# Changing a nanobody against a methyltransferase domain-containing protein

The target, a methyltransferase domain-containing protein from the Terrabacteria group: MSADGDHQHHAGHPETDSQPEAGGHDFDREYWRRQWRPDSPGAAMAVAPPHPCVQTETAGLTPGTALDAGCGAGAESILLAENGWRVTGVDISAEALAHARRRAEAAGTGESVDWVEADLTSWEPQDHYDLVLSCYAHPAMPQLDFYARLSGWVRAGGTLLIVGHLTGSGHGETHEDHDGPGHAQPPREATTLAADIAGLLDERWSIVTAAHRPRTLTLPGDRIARLEDVIVRATRIA

The starting nanobody (both chains are numbered sequentially): QVQLQESGGGLVQAGGSLRLSCAASGSLSSTDMVGWYRQAPGKQREFVAISYKDKKIYAGSVKGRFTISRDNAKNTVYLQMNSLEPEDTAVYYCNVYKDRKEYWGQGTQVTVSA

This is the structural model for those sequences.
Amino acid sequence: MSADGDHQHHAGHPETDSQPEAGGHDFDREYWRRQWRPDSPGAAMAVAPPHPCVQTETAGLTPGTALDAGCGAGAESILLAENGWRVTGVDISAEALAHARRRAEAAGTGESVDWVEADLTSWEPQDHYDLVLSCYAHPAMPQLDFYARLSGWVRAGGTLLIVGHLTGSGHGETHEDHDGPGHAQPPREATTLAADIAGLLDERWSIVTAAHRPRTLTLPGDRIARLEDVIVRATRIA
Amino acid sequence: QVQLQESGGGLVQAGGSLRLSCAASGSLSSTDMVGWYRQAPGKQREFVAISYKDKKIYAGSVKGRFTISRDNAKNTVYLQMNSLEPEDTAVYYCNVYKDRKEYWGQGTQVTVSA
Repeated sequence: MSADGDHQHHAGHPETDSQPEAGGHDFDREYWRRQWRPDSPGAAMAVAPPHPCVQTETAGLTPGTALDAGCGAGAESILLAENGWRVTGVDISAEALAHARRRAEAAGTGESVDWVEADLTSWEPQDHYDLVLSCYAHPAMPQLDFYARLSGWVRAGGTLLIVGHLTGSGHGETHEDHDGPGHAQPPREATTLAADIAGLLDERWSIVTAAHRPRTLTLPGDRIARLEDVIVRATRIA
Repeated sequence: QVQLQESGGGLVQAGGSLRLSCAASGSLSSTDMVGWYRQAPGKQREFVAISYKDKKIYAGSVKGRFTISRDNAKNTVYLQMNSLEPEDTAVYYCNVYKDRKEYWGQGTQVTVSA
């Protein structure tokens, strides 16, 4: 069975490996199972609030069907459901989805979200969606190839919204680990640029947002994580 | 800290041209992402153009008519706007992402009359 694990990436990969030559990370089911263990840095992700840009970028959209690709513990799925969307939340990690289900029940949105355990590298949706969201999602495939797959699942008139980790601007690779235990720098394989994402999209798309934005998170223990986000929103016009 | 100041907006007849400039108070390099956005009254802000390293990406509605460029020695970003139409009327904003920080200008009004 294919499983989609990308949403577990979103709240500061608990990636603690500072050795790029160690073969990187496979981002498979076992990797994500370790990230969501109760005693890991991933425990903070189970209660993380939704990324603020999701509300901002979707506030003007008419709710319809939404796919949250790599939904993790469901923060964005639940936000969308509260705003009237019918959501499919897909994630490779059964542990993350267990948190998501509990959060959705507590929020009263449990009937508005279908949770699917699946690997996004091979899973195919049955439908196209009015909104396809990827928020810090990184399956076991090249990041831009993943985003290209997601673009194929957006209905005519629909929206693609990608929130990802920014490739460093002119910095070589650096895995200096110093912003907190729950928030190592994202692996280079998970990072992209707004221009590269926008460049995947041909004339059938209208780019509405393409930006690089800093963001600061306060983590458990009053630690501070500094993130650099890439944000792309595009409307499929044909 | 980077402060951005747009200039070059104004009133122009349809078919005309304008060149917007955005002066940055700090150094710009090819690894800084620069861009232009616009917002018409009653509409959401929309993407116009981005320049990053050797890439330039344009919104479909302006491709072929607008050109983003920059002069890093002068710390200035430009938007050359040709074949202007009334639908291009908006406040145009310069945007820079540098050293993990996002900066916006105050905007310059472009009005295209029929």

All structures and binding outcomes here were computed, and none was measured.

## Trial 1: asparagine in place of Lys55

Once asparagine was introduced in place of the binder's Lys55, the predicted interaction with the target weakened. This CDR2 lysine had rested against the target's helical Ala195 and formed a salt bridge with Asp196. The shorter, neutral asparagine kept only the alanine contact. Losing the charge pair may have contributed, although the binder also shifted, bringing its Phe47 against target Thr209. The starting design remained the parent sequence, the best so far and the basis for the next change.

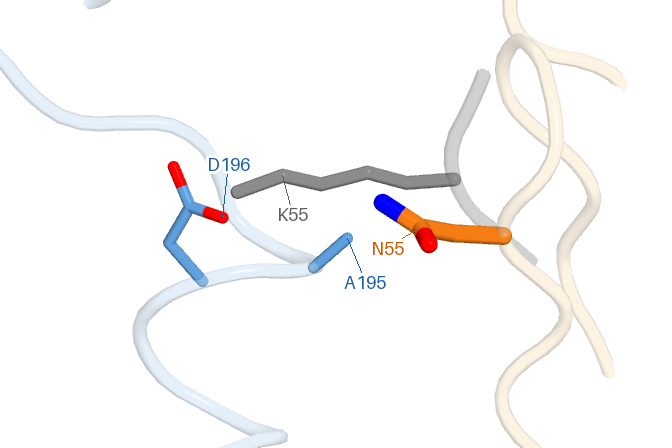
Asparagine in place of Lys55 near target Ala195 and Asp196, with the old side chain gray, the new one orange and target residues blue. The close-ups each come from a single predicted structure, whose polar contacts are dashed; the discussion ignores those that don't recur across predictions.

## Trial 2: threonine in place of Ile57

The predicted effect of threonine in place of Ile57 was detrimental to affinity. In CDR2, isoleucine had lain against the target's Ala195 and Ala198. Threonine, smaller and more polar, touched only Ala198, and the binder moved. It may have covered this part of the helix less well without gaining a hydrogen bond in return. Ile57 was kept.

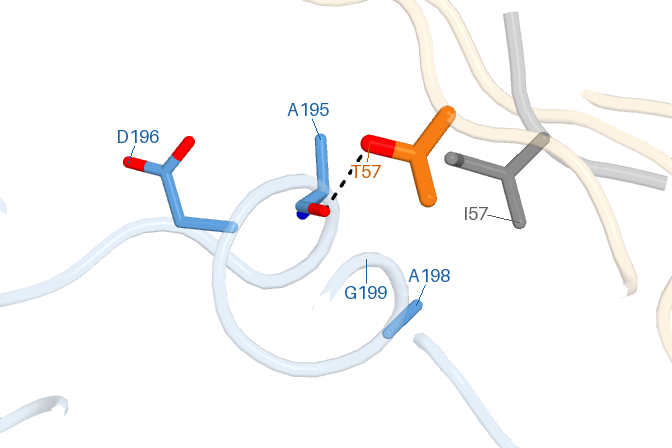
Threonine in place of Ile57, with target Ala195, Asp196, Ala198 and Gly199.

## Trial 3: asparagine in place of Arg100

Compared with the parent sequence, the binder carrying asparagine in place of Arg100 showed a predicted gain in affinity. The CDR3 arginine had formed a salt bridge with target Glu228, whereas asparagine settled against Gly168 in a target loop as the binder repositioned. An exposed salt bridge can be worth little, because both charges are already well solvated by water. The smaller residue may have allowed a better overall fit. This variant became the parent sequence.

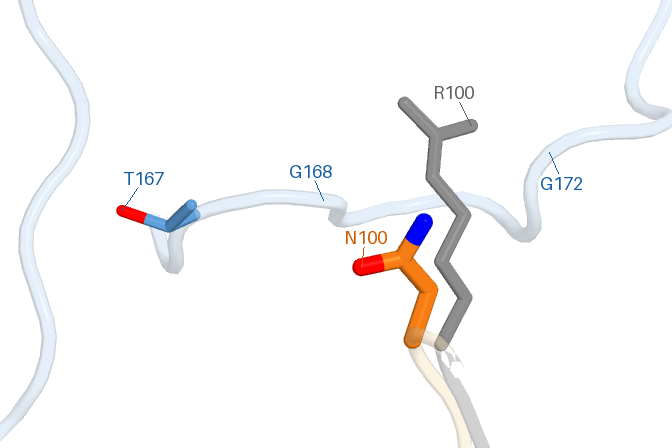
Asparagine in place of Arg100 near target Thr167, Gly168 and Gly172, with the earlier binder superimposed on the new pose.

## Trial 4: asparagine in place of Lys55, with Asn100 present

Asparagine in place of Lys55 likely made a far poorer binder than the new parent sequence. Here neither residue held a consistent contact with the target, so the contacts did not explain the loss. The broken salt bridge of the first trial therefore could not be the whole account of this position. Lys55 stayed.

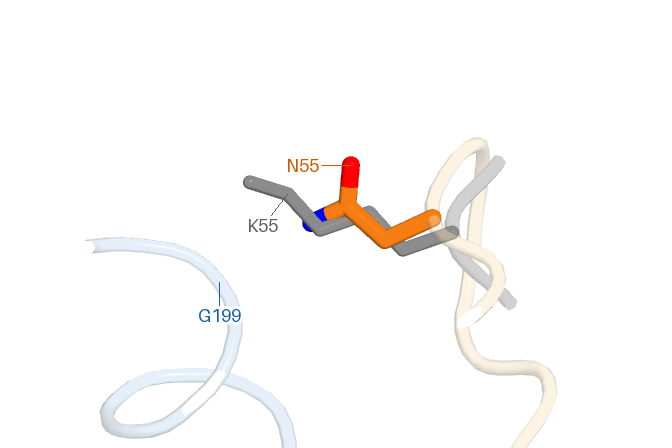
Asparagine in place of Lys55, with target Gly199.

## Trial 5: valine in place of Ile57 and serine in place of Tyr97

With valine in place of Ile57 and serine in place of Tyr97, predicted binding fell sharply. The CDR3 tyrosine had packed against target Leu166 and Leu193 and hydrogen-bonded to the backbone of Thr167. Serine did none of this and only grazed His212. Valine touched target Ala195 as well as Ala198, which isoleucine had already reached.

The binder also shifted. Its Met33 and Tyr52 left target Ala195, and its Gly60 lost a backbone hydrogen bond to Ile207. Binder residues Ile50, Lys55 and Asn100 picked up target Ala195, Asp196 and Glu228, respectively. Removal of the aromatic ring was a plausible cause, but the two changes were not separated. Both were discarded.

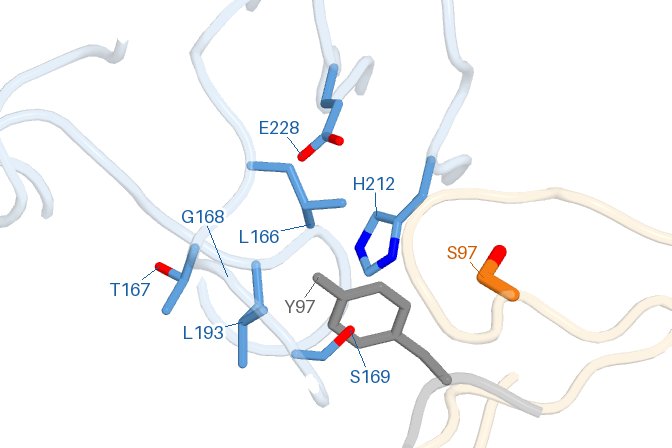
Serine in place of Tyr97, with target Leu166, Thr167, Gly168, Leu193 and His212.

## Trial 6: phenylalanine in place of both Tyr52 and Tyr58

Once phenylalanine was introduced in place of both Tyr52 and Tyr58, the modelled interaction weakened greatly. Each CDR2 residue lost only a hydroxyl group. The ring at position 52 still lay against target Leu193 and Ala195, and the one at 58 still just brushed Ile207. These unchanged contacts offered no explanation, and both tyrosines were retained.

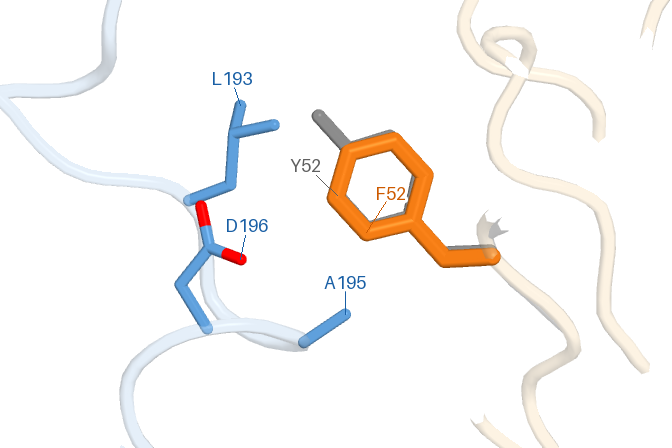
Phenylalanine in place of Tyr52, with target Leu193, Ala195 and Asp196.

## Trial 7: lysine in place of both Tyr58 and Tyr97

The computed effect on affinity of lysine in place of both Tyr58 and Tyr97 was strongly detrimental. Position 58 remained at the fringe of target Ile207. Lys97 still reached target Leu193 but lost Leu166 and the hydrogen bond to Thr167, while the binder's Glu102 gained a hydrogen bond to His212. A flexible, charged chain probably substituted poorly for a broad ring between leucines, though the change at 58 may also have mattered. The parent sequence stood.

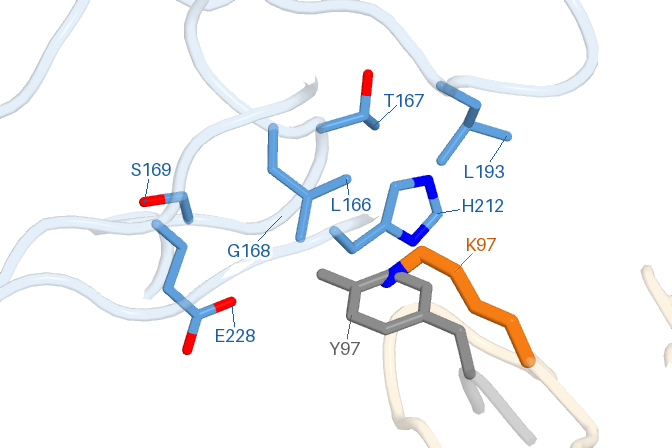
Lysine in place of Tyr97, with target Leu166, Thr167, Gly168, Leu193 and His212.

## Trial 8: threonine in place of Ile57, with Asn100 present

Relative to the parent sequence, the binder carrying threonine in place of Ile57 showed a large predicted loss of affinity. Threonine kept isoleucine's contact with target Ala198 and added one with Ile207, so lost contacts could not account for the result. As before, its hydroxyl found no hydrogen-bond partner on the target, which may have made it costly to bury. The change was dropped.

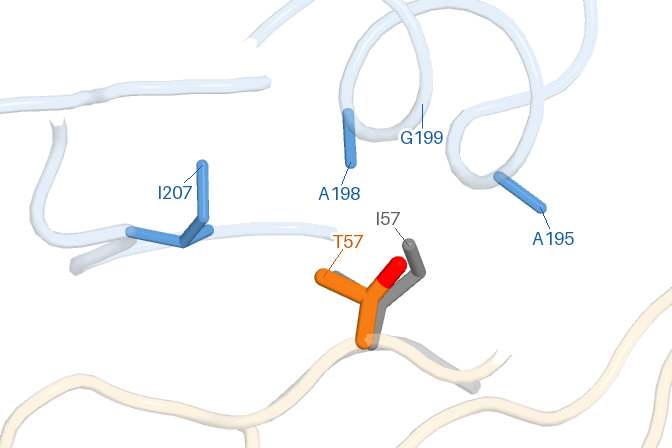
Threonine in place of Ile57, with target Ala195, Ala198, Gly199 and Ile207.

## Trial 9: leucine in place of Ile57 and histidine in place of Tyr97

Leucine in place of Ile57, together with histidine in place of Tyr97, likely gave a much poorer binder than the parent sequence. The variant could not be placed reliably on the target, so its contacts were unknown. Leucine branches differently from the isoleucine that had touched target Ala198. Histidine is shorter and more polar than the tyrosine that had spanned target Leu166, Thr167 and Leu193. Either could have disturbed the fit, and neither was kept.

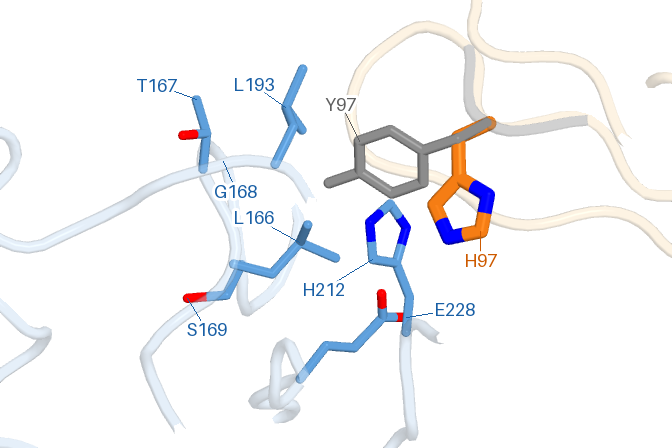
Histidine in place of Tyr97, overlaid on the earlier design's pose near target Leu166, Thr167, Leu193 and His212.

## Trial 10: phenylalanine in place of Met33 and isoleucine in place of Ala59

With phenylalanine in place of Met33 and isoleucine in place of Ala59, expected binding dropped far below that of the parent sequence. Met33, in CDR1, had packed against target Ala195 and His212, while Ala59, in CDR2, had scarcely met Ile207. Both replacements added bulk and might have crowded the interface, but no dependable binding arrangement emerged to confirm this. Both were set aside.

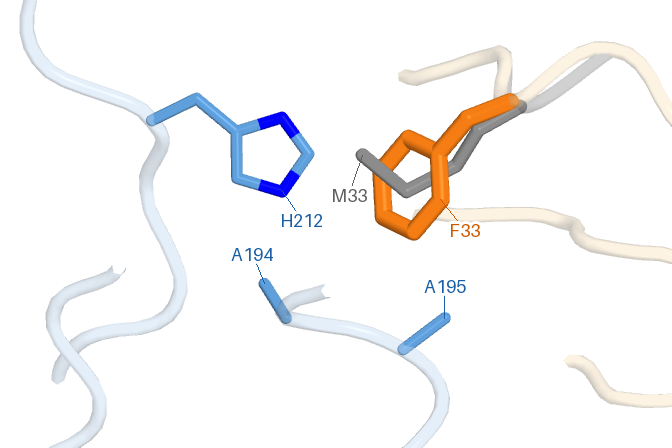
Phenylalanine in place of Met33, overlaid on the earlier design's pose near target Ala194, Ala195 and His212.

## Trial 11: glycine in place of Tyr52 and leucine in place of Ile57

Once glycine was introduced in place of Tyr52 and leucine in place of Ile57, the predicted interaction weakened markedly. Glycine removed the ring that had covered target Leu193 and Ala195, and leucine reshaped the side chain that had met Ala198. The binder's position was again uncertain, and the loss could not be assigned to either change. The parent sequence was unchanged.

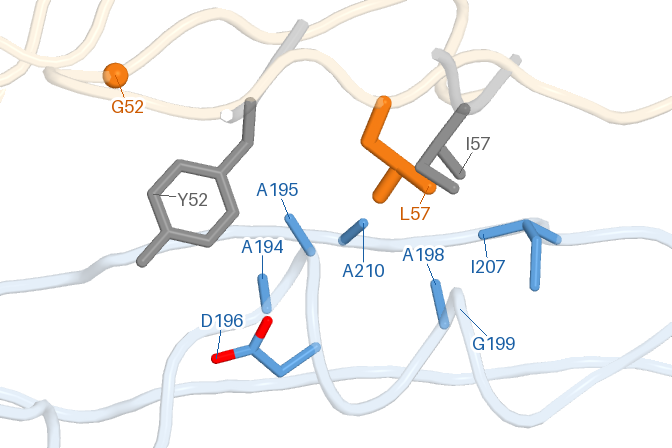
Glycine in place of Tyr52 and leucine in place of Ile57, with target Ala194, Ala195, Asp196, Ala198, Gly199 and Ile207.

## Trial 12: glycine in place of Tyr52

The modelled effect of glycine in place of Tyr52 alone was severely detrimental to affinity. Tyrosine's packing on target Leu193 and Ala195 disappeared, and glycine made no lasting contact. This change was thus sufficient for a large loss, suggesting that the position needed a side chain able to reach the target. It was not carried forward.

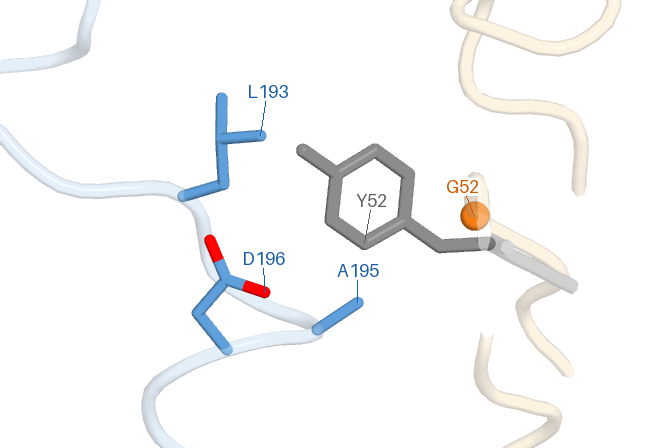
Glycine in place of Tyr52, with target Leu193, Ala195 and Asp196.

## Trial 13: arginine in place of Tyr52

Against the parent sequence, the binder carrying arginine in place of Tyr52 showed a computed gain in affinity. Arginine gave up tyrosine's contact with target Ala195 but kept Leu193 and formed a salt bridge with Asp196. Nearby, the binder's Ile50 gained packing on target Ala194 and Ala195, and its Lys55 hydrogen-bonded to the backbone of Gly199. Arginine probably suited this spot because its long stem could lie against the leucine while its charged tip met the aspartate. This variant became the parent sequence.

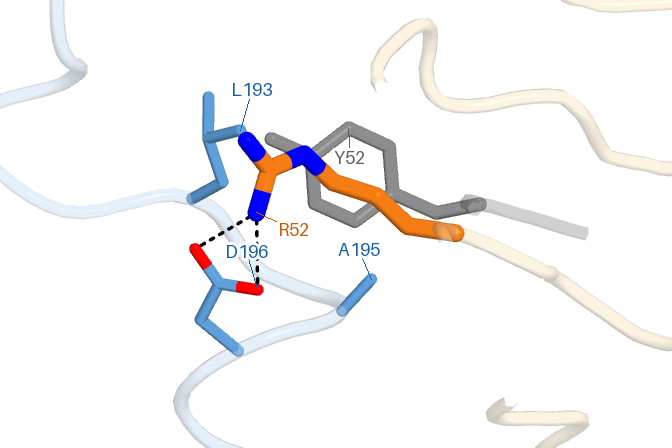
Arginine in place of Tyr52, with target Leu193, Ala195 and Asp196.

## Trial 14: glutamine in place of Met33 and asparagine in place of Ile57

Glutamine in place of Met33, together with asparagine in place of Ile57, likely made a better binder than the parent sequence. Gln33 lost methionine's contact with target His212 but stayed against Ala195 and hydrogen-bonded to its backbone. Ile57 had by now been packing on target Ala195, Ala198, Gly199 and Ile207. Asn57 still packed on Ala198 and Ile207 and made hydrogen bonds to the backbone of Ala198, Gly199 and Leu201.

In the framework, the binder's Gly60 gained a hydrogen bond to target Ser206, and its Lys63 engaged Glu203 through a salt bridge and a backbone hydrogen bond. Backbone groups at the end of a helix often lack partners, and asparagine's amide may have satisfied them as threonine had not. Neither change was tested alone, so the credit belonged to the pair. Both were kept.

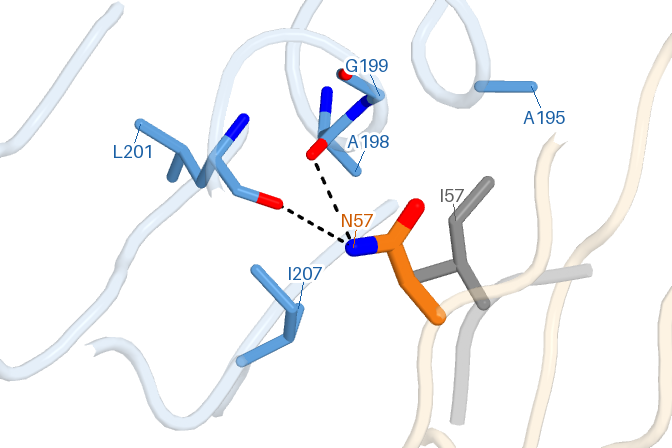
Asparagine in place of Ile57, with target Ala195, Ala198, Gly199, Leu201 and Ile207.

## The resulting design

The best design overall carried Gln33, Arg52, Asn57 and Asn100. It was predicted to bind far better than the starting nanobody, with a confidently modelled interface.

Its sequence: QVQLQESGGGLVQAGGSLRLSCAASGSLSSTDQVGWYRQAPGKQREFVAISRKDKKNYAGSVKGRFTISRDNAKNTVYLQMNSLEPEDTAVYYCNVYKDNKEYWGQGTQVTVSA

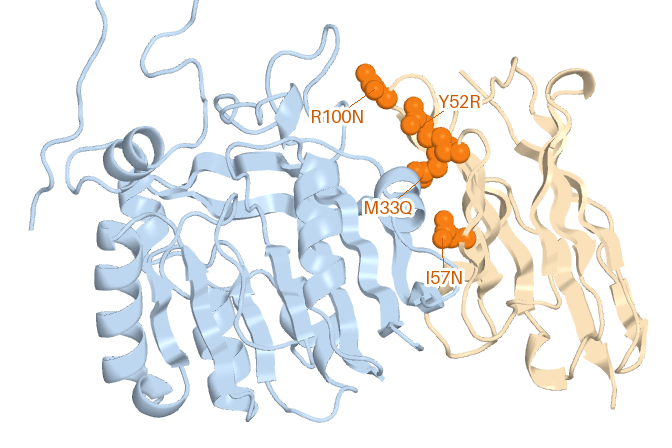
The whole final complex, with the target pale blue, the binder pale orange and side chains that differ from the start as orange spheres.

## What this target wants from a binder

Along the target's helix from Ala194 to Gly199, the predictions favored packing combined with well-placed polar groups. Binder position 52 did best with a long, positive side chain reaching Leu193 and Asp196. Amides at 33 and 57, introduced together, bonded to the target backbone, while Ile50 covered the alanines. Lysine was preferred to asparagine at 55.

The target's strand from Trp205 to His212 was held by binder Tyr37, Phe47 and Lys63 and the backbone of Tyr58 and Gly60, with Glu102 at His212. Beside the target's Leu166 to Gly168 loop, the predictions favored a small, neutral asparagine over arginine at 100. They also favored keeping tyrosine at 97, although it was only ever replaced alongside another change.

The changes to avoid, on these predictions, were glycine at 52, asparagine at 55 and threonine at 57. Paired changes gave weaker grounds for avoiding valine or leucine at 57, added bulk at 33 and 59, phenylalanine at 52 and replacement of Tyr58.